The target is a phage head-tail joining protein from Sphingomonadaceae, and the binder is an antibody Fv made of a VH and a VL. Structures and outcomes alike are computed, not measured: each effect is read from a predicted complex, judged where the two partners meet. Residues are numbered sequentially along each chain.

Target sequence: MRIESGKLDRRVELLAPMMKQNDIGEVLEQWCAVANFWAQRLELRTVDVARTSGTDDVARGRYLIRYRDDLSTNLRVAIDGTLYAITGIDEPDRRTMMIISVEGL

Starting VH and VL: VH: EVQLVQSGAEVKKPGESLNISCKASGYTFTDYWIAWVRQLPGKGLEWMGIIYPDDSDARYSPSFQGQVTISADKSISTAYLQWRSLKASDSAVYYCARMSESSTSFDLWGRGTLVTVSS VL: QSVLTQPPSVSGAPGQRVTISCAGSSSNIGDDNSVYWYQQLPGTAPKLLIYGNDRRPSGVPDRFSGSKSGTSASLAITGLQAEDEADYYCQSLDLSPTFPWVFGTGTKVTVL

Predicted complex (target, then binder):
């Protein structure tokens, strides 16, 4: 699999959880943008559709991106104004490209 | 050819305004975050703030909130750091830096702009 | 405000190994934070030296190495050379909100 720059047409905002302690000691999550990058939307795999189809209206996607050292399933992304959890990270060609799997929040 | 070119050294008096620039070339300016970093004489590096040029979303370190303005002009691929009223304690070197393509580190730096504020 | 604490200075003779610590907390050096290192030669701009805790950009000699353990990171310089005399800064992304980008306090390396 090879990245073609002209096919990276989706702008992704990477969100990290920022933990804030309020005046009464309560810890609250706040999600803040920490990077932006380009991605290519991929077709969902047949396994992905079969396993989650049925009763679920959660948006799902797979995106091809250039390698980054800052991705984890604890992070979120915003794509076209929609928030997603990162549910999977695959590296099909080491240190060149990554595929992220996402689910709507 | 990929570079950040900063405006030249400045000698100013307290109370004067200043706008220093950071011009990007050789890459797509709007795709990368630009940070401003202060270095006081003989001291370490301090983040001042950061901007995403595509939407001009600027964020400031708490120590610099309200002290400076960070902006960008997409049409000329240039980021700016601006003071309304300089203080002698603003004498420092000011760097701009671009966020890495592969991390939240900064892999491209300008050479710095020396600002001297003296009464 | 979060701080990454480094020793103010370290020194070594040519050929020796020196290490620079970067002490943080779980919010800025932890499982979900990468640590970066910058070298600033005298009179010059900083240069990215280490990213992703332990990875070297192209052109950085393999005598520079990074590591992370617990809430601390370390930069090691083996085979110390005169040109390694510089200031070194760690950097991370602090997961406590406000402004998450954080520098270490800086370490001057002196070659004896």
């Amino acid at each position: 699999m090879r990245i073609e720059s002209g096919k990276l047409d989706r702008r992704v905002e990477l969100l990290a959880p920022m933990m804030k302690q309020n005046d009464i000691g309560e810890v609250l999550e706040q999600w803040c943008a920490v990077a932006n990058f380009w991605a290519q939307r991929l077709e969902l795999r047949t396994v992905d559709v079969a396993r989650t189809s049925g009763t679920d209206d959660v948006a799902r996607g797979r995106y091809l991106i250039r390698y980054r050292d800052d991705l984890s399933t604890n992070l979120r992304v915003a794509i076209d104004g929609t928030l997603y959890a990162i549910t999977g990270i695959d590296e099909p060609d080491r240190r060149t490209m990554m595929i992220i799997s996402v689910e709507g929040l | 050819e990929v570079q950040l070119v900063q405006s030249g050294a400045e000698v100013k008096k307290p109370g004067e305004s200043l706008n220093i620039s950071c011009k990007a070339s050789g890459y797509t300016f709007t795709d990368y975050w630009i940070a401003w970093v202060r270095q006081l004489p003989g001291k370490g590096l301090e983040w001042m703030g950061i901007i995403y040029p595509d939407d001009s979303d600027a964020r400031y370190s708490p120590s610099f909130q309200g002290q400076v303005t960070i902006s960008a002009d997409k049409s000329i691929s240039t980021a700016y750091l601006q003071w309304r009223s300089l203080k002698a304690s603003d004498s420092a070197v000011y760097y701009c830096a671009r966020m890495s393509e592969s991390s939240t580190s900064f892999d491209l730096w300008g050479r710095g702009t020396l600002v001297t504020v003296s009464s | 405000q979060s701080v990454l604490t480094q020793p103010p200075s370290v020194s070594g003779a040519p050929g020796q190994r020196v290490t620079i610590s970067c002490a943080g907390s779980s919010s800025n050096i932890g499982d979900d934070n990468s640590v970066y290192w910058y070298q600033q030669l005298p009179g010059t701009a900083p240069k990215l030296l280490i990213y992703g805790n332990d990875r070297r950009p192209s052109g950085v000699p393999d005598r520079f190495s990074g590591s992370k353990s617990g809430t601390s990171a370390s930069l090691a310089i083996t085979g110390l050379q005169a040109e390694d005399e510089a200031d070194y800064y760690c950097q991370s992304l602090d997961l406590s909100p406000t402004f998450p980008w954080v520098f270490g306090t800086g370490t001057k390396v002196t070659v004896l």

### Trial 1: VH position 33

The VH tryptophan 33 to arginine variant will, by prediction, lose a great deal of affinity for the target, so the starting design remains the current lead. Trp33 sits in CDR-H1, where it lies against Ala33, Val34 and Ala35 of the target and hydrogen-bonds to the target's Asn36. With arginine, the prediction settles on no trustworthy placement, so no new contacts can be read. Perhaps arginine, in this setting, cannot replace the broad aromatic surface.

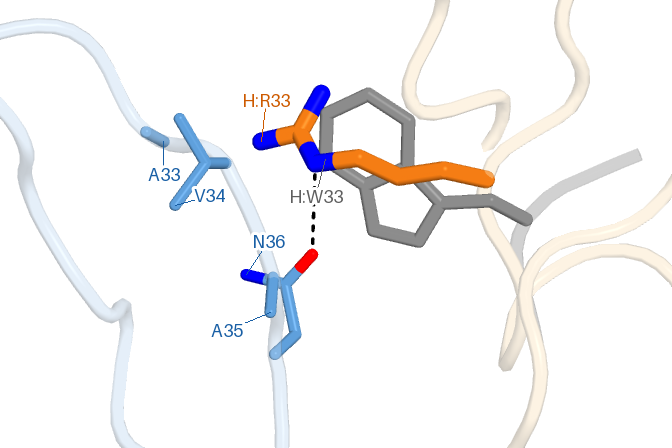
VH tryptophan 33 to arginine, with the old side chain in gray, the new one in orange and target residues Ala33, Val34, Ala35 and Asn36 in blue. In every panel, a dashed line is a polar contact in that particular model; a bond that most other predictions lack is treated as absent in the text.

### Trial 2: VH position 101

Binding to the target after VH glutamate 101 to tyrosine is reduced, tentatively, in the prediction; the current lead stays. Glu101, in CDR-H3, forms a salt bridge with the target's Arg66, and its backbone hydrogen-bonds to the target's Arg68. The tyrosine variant yields no reliable pose. A likely factor is charge: tyrosine is neutral and cannot form a salt bridge with an arginine.

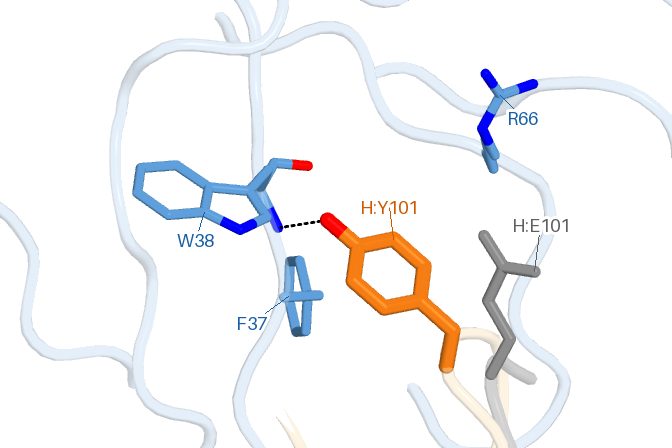
VH glutamate 101 to tyrosine, near target residues Phe37, Trp38 and Arg66.

### Trial 3: VH position 33

The binder bearing VH tryptophan 33 to isoleucine is predicted to underperform the current lead by a wide margin, and is not carried forward. The mutation returns to the CDR-H1 residue that covers the target's Ala33, Val34 and Ala35 and hydrogen-bonds to its Asn36. No dependable pose emerges. Isoleucine is greasy but smaller than tryptophan and has no polar group in its side chain, which may leave Asn36 unsatisfied.

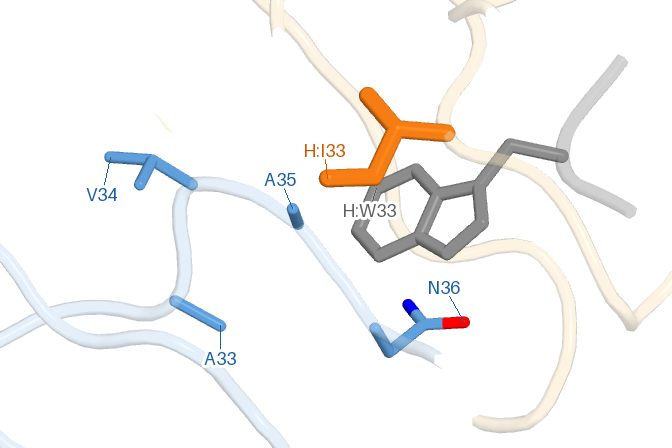
VH tryptophan 33 to isoleucine, with target residues Ala33, Val34, Ala35 and Asn36.

### Trial 4: VH position 59

Binding-wise, the VH arginine 59 to isoleucine variant is predicted to be about unchanged, and the current lead stays in place. The side chain of Arg59, in CDR-H2, hydrogen-bonds to the backbone of the target's Ala33 and also touches that residue. Isoleucine gives this up and rests on the target's Met18 instead. Elsewhere, VH Trp33 now contacts Asn36 and VL Leu95 contacts Leu75, both on the target. The gain in nonpolar contact plausibly offsets the lost hydrogen bond.

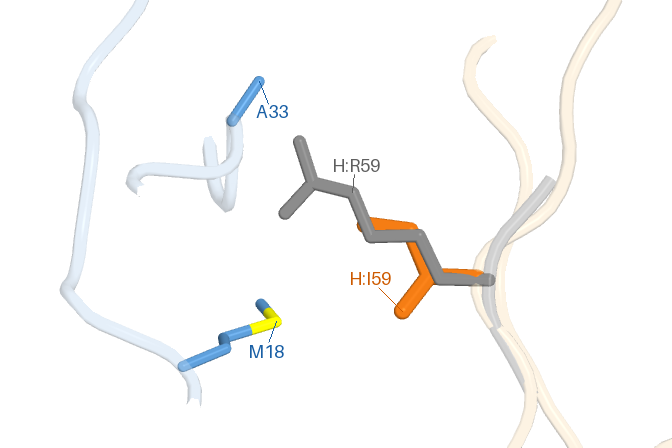
VH arginine 59 to isoleucine, the old binder laid onto the new pose, with target residues Met18 and Ala33.

### Trial 5: VH position 101 and VL position 97

Our model suggests that VH glutamate 101 to tryptophan together with VL proline 97 to aspartate strongly hinders recognition of the target; the current lead is kept. Glu101 supplies the salt bridge to the target's Arg66, while Pro97, in CDR-L3, makes only light contact with the target's Met18 and Met19. Neither new residue has a pose worth trusting. Removing the negative charge beside Arg66 probably contributes, as tryptophan is neutral, but the pair cannot be separated.

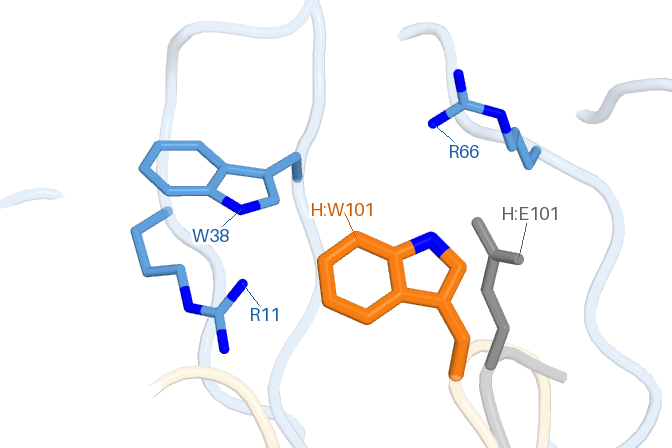
VH glutamate 101 to tryptophan, one of the two mutations, with target residues Arg11, Trp38 and Arg66.

### Trial 6: VH position 102 and VL position 95

The double mutant, VH serine 102 to tyrosine with VL leucine 95 to valine, should by prediction bind the target far less avidly than the current lead, which is retained. Ser102, in CDR-H3, pairs backbone to backbone with the target's Asp69. Leu95, in CDR-L3, only grazes the target's Ala16 and Pro17. The variant has no convincing pose. These contacts do not explain so large a loss, nor show which mutation matters more.

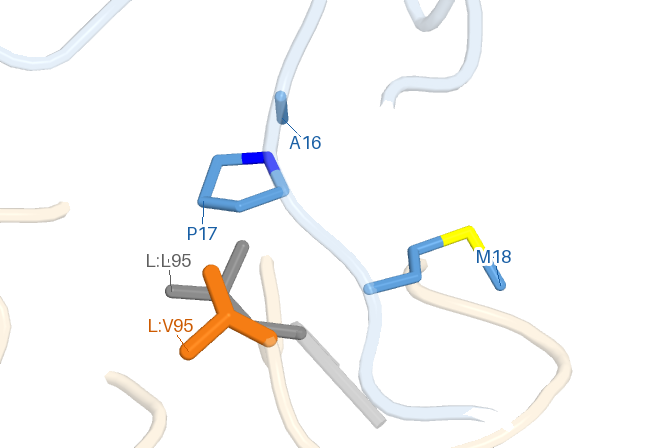
VL leucine 95 to valine, one of the two mutations, with target residues Ala16, Pro17 and Met18.

### Trial 7: VH position 103

The VH serine 103 to asparagine variant will, by prediction, lose much of its affinity for the target, and the current lead stands. Ser103 lies in CDR-H3, lightly touching Arg68, Asp69 and Asp70 of the target. Asparagine is also polar and uncharged, yet the predicted complex is no longer well defined. Its larger side chain may be hard to fit here, though such slight contacts offer little evidence.

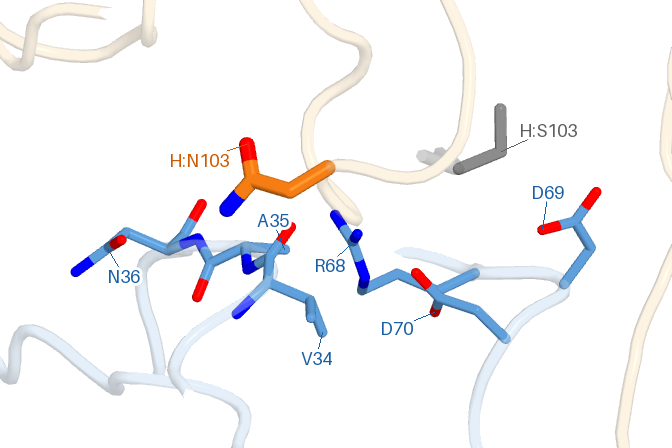
VH serine 103 to asparagine, laid onto the earlier design's pose, with target residues Val34, Ala35, Asn36, Arg68, Asp69 and Asp70.

### Trial 8: VL position 51

Binding to the target after VL tyrosine 51 to lysine is strongly reduced, tentatively, in the prediction, so the current lead does not change. Tyr51 is a framework residue with only a glancing contact to the target's Asp69. Lysine's positive charge might be expected to suit that aspartate, but no credible pose results. The contacts leave this loss unexplained.

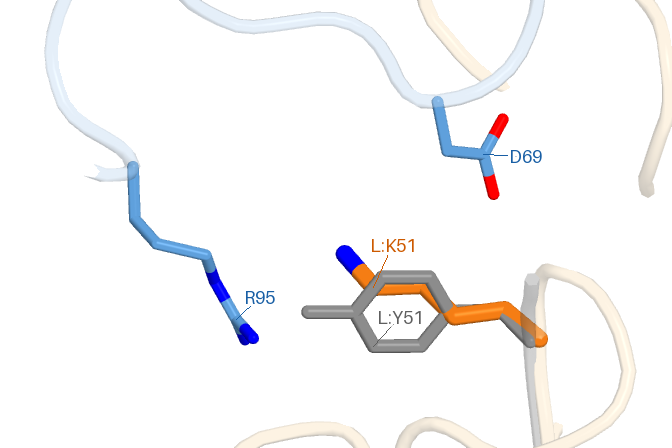
VL tyrosine 51 to lysine, laid onto the earlier design's pose, with target residues Asp69 and Arg95.

### Trial 9: VH position 102

The binder bearing VH serine 102 to glycine is predicted to outperform the current lead and takes its place. In CDR-H3, Gly102 keeps the backbone-to-backbone hydrogen bond with the target's Asp69 that Ser102 made. The only listed change is a loss: VH Arg59 no longer lies against the target's Ala33, though its hydrogen bond there remains. The serine side chain seems dispensable, but the contacts do not show where the gain comes from.

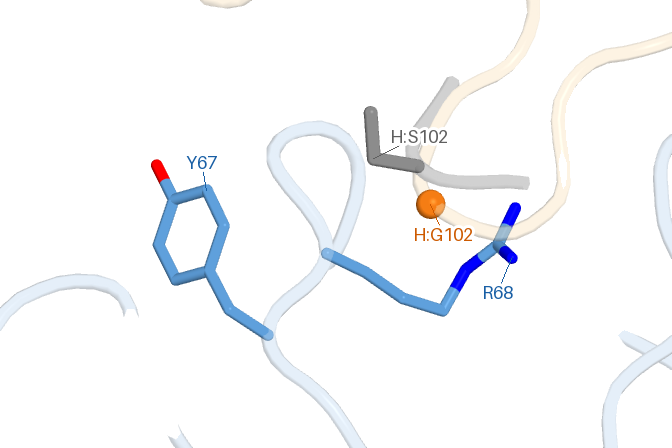
VH serine 102 to glycine, with target residues Tyr67 and Arg68.

### Trial 10: VH position 102

Binding-wise, the VH glycine 102 to histidine variant is predicted to be about unchanged, and the glycine design remains the current lead. Histidine keeps the backbone pairing with the target's Asp69, and its side chain adds a hydrogen bond to the backbone of the target's Tyr67. That extra bond brings no predicted advantage; perhaps its benefit is offset by the cost of holding a larger side chain in place.

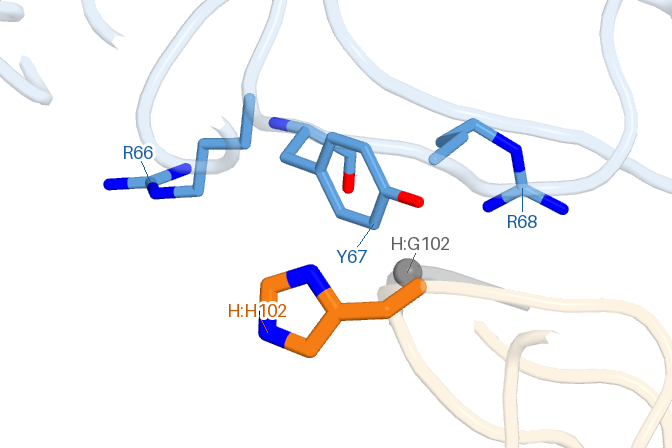
VH glycine 102 to histidine, with target residues Arg66, Tyr67 and Arg68.

### Trial 11: VH position 103

Our model suggests that VH serine 103 to asparagine, now beside Gly102, strongly hinders recognition of the target; the current lead stays. Ser103 again has only light contact with the target's Arg68, Asp69 and Asp70, and asparagine again leaves no pose to rely on. Glycine next door does not make the larger residue acceptable, which is consistent with a tight site.

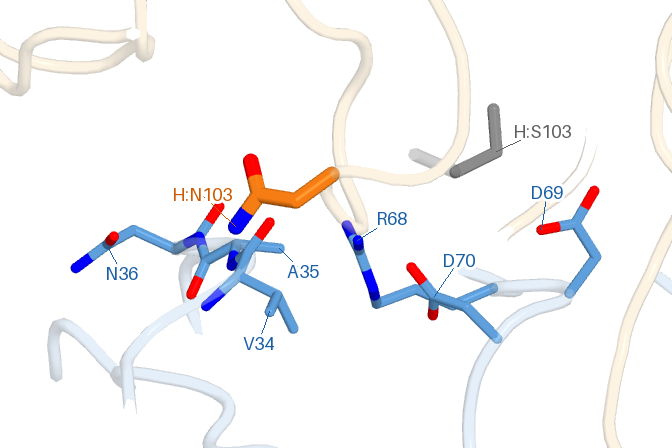
VH serine 103 to asparagine in the Gly102 design, laid onto the earlier pose, with target residues Val34, Ala35, Asn36, Arg68, Asp69 and Asp70.

### Trial 12: VL position 98

The VL threonine 98 to glutamate mutant should, by prediction, bind the target about as the current lead does, and is not carried forward. Thr98, in CDR-L3, lies against the target's Lys20, and Glu98 does the same. Opposite charges could attract here, but no salt bridge appears in the model, which may be why the change brings no gain.

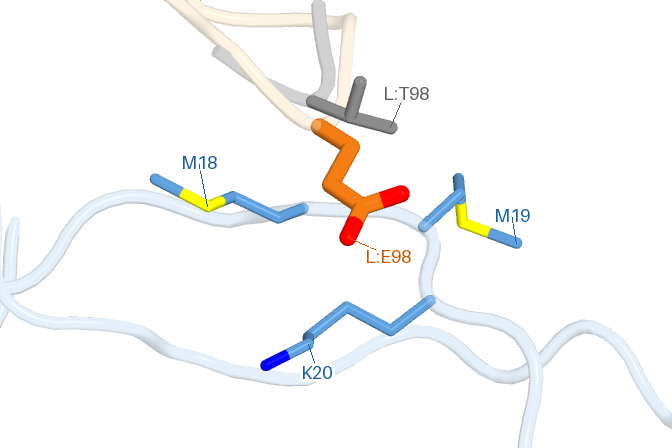
VL threonine 98 to glutamate, with target residues Met18, Met19 and Lys20.

### Trial 13: VH position 59

The VH arginine 59 to histidine variant will, by prediction, gain affinity for the target, and it becomes the current lead. Arg59 hydrogen-bonds to the backbone of the target's Ala33. His59 keeps that bond, adds another to the target's Lys20, and contacts Met18 and Cys32. VL Pro97 and Trp101 also gain contacts with the target, while VH Asp31 loses its hydrogen bond to Trp38. Histidine, usually less charged than arginine, probably sits more easily beside a lysine.

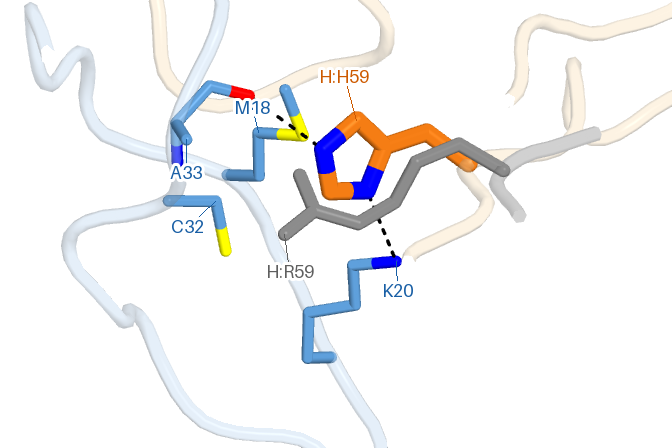
VH arginine 59 to histidine, with target residues Met18, Lys20, Cys32 and Ala33.

### Trial 14: VH position 33 and VL position 93

Binding to the target after VH tryptophan 33 to arginine with VL leucine 93 to phenylalanine is improved, tentatively, in the prediction, and the pair is carried forward. Arg33 keeps the hydrogen bond to the target's Asn36 and adds others to the backbone of Ala33 and Val34. Phe93, in CDR-L3, covers the target's Ala16 and Val34, where leucine barely reached Val34. VH Asp57 gains a salt bridge with Lys20, and VH Glu101 gains one with Arg68; His59 loses its bond to Lys20. The added polar and aromatic contacts may both help, but their shares are unknown.

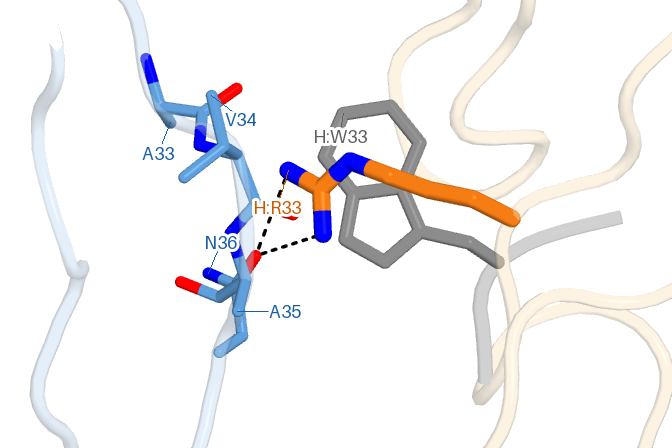
VH tryptophan 33 to arginine, one of the two mutations, with target residues Ala33, Val34, Ala35 and Asn36.

### Trial 15: VH position 59

The binder bearing VH histidine 59 to arginine is predicted to underperform the current lead, which is kept. His59 contacts Met18, Lys20 and Cys32 of the target. Arg59 still reaches Met18 and Cys32, but places a positive charge close to that of Lys20. The backbone hydrogen bond from VH Ala58 to Lys20 also disappears, as do contacts from VH Gln65 and VL Asp32. Repulsion between like charges is a reasonable explanation.

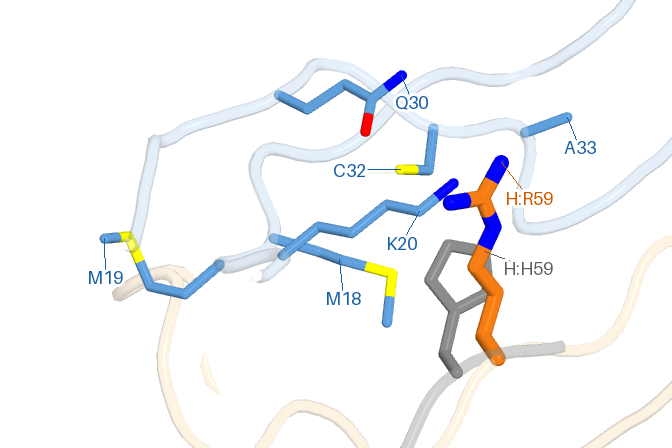
VH histidine 59 to arginine, with target residues Met18, Met19, Lys20, Gln30, Cys32 and Ala33.

### What this target wants from a binder

The best design overall is the one from trial 14, predicted to be far better than the start. It carries VH Arg33, His59 and Gly102, and VL Phe93.

Final VH and VL: VH: EVQLVQSGAEVKKPGESLNISCKASGYTFTDYRIAWVRQLPGKGLEWMGIIYPDDSDAHYSPSFQGQVTISADKSISTAYLQWRSLKASDSAVYYCARMSEGSTSFDLWGRGTLVTVSS VL: QSVLTQPPSVSGAPGQRVTISCAGSSSNIGDDNSVYWYQQLPGTAPKLLIYGNDRRPSGVPDRFSGSKSGTSASLAITGLQAEDEADYYCQSFDLSPTFPWVFGTGTKVTVL

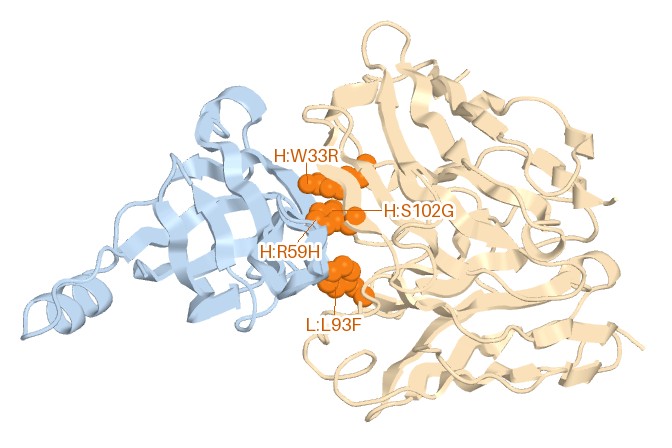
The whole final complex, target in pale blue and binder in pale orange, with the side chains that differ from the start as orange spheres.

The predictions favor an acidic residue at VH 101, facing the target's Arg66 and Arg68; both neutral aromatic replacements fare worse, one of them tested alongside a second mutation. At VH 102 they favor glycine, whose backbone pairs with Asp69. Histidine is tolerated there, while tyrosine was tried only in a failing pair. VH 103 should stay serine, since asparagine fails in two settings.

At VH 59, near Lys20, histidine is favored over arginine; isoleucine merely matched arginine in the starting design. VH 33 depends on context: arginine fails in the starting design but succeeds later, alongside Phe93 and after the changes at 59 and 102. Isoleucine fails there, so a side chain able to hydrogen-bond to Asn36 looks preferable. An aromatic residue at VL 93 suits Ala16 and Val34, though its own contribution is unproven.

VL 51 is best left as tyrosine, and VL 98 accepts threonine or glutamate. VH Asp57 and VL Asp54, which form salt bridges with Lys20 and Arg94, look worth keeping, though neither was varied. Above all, the predictions advise against removing negative charge near the target's arginines or adding positive charge beside Lys20.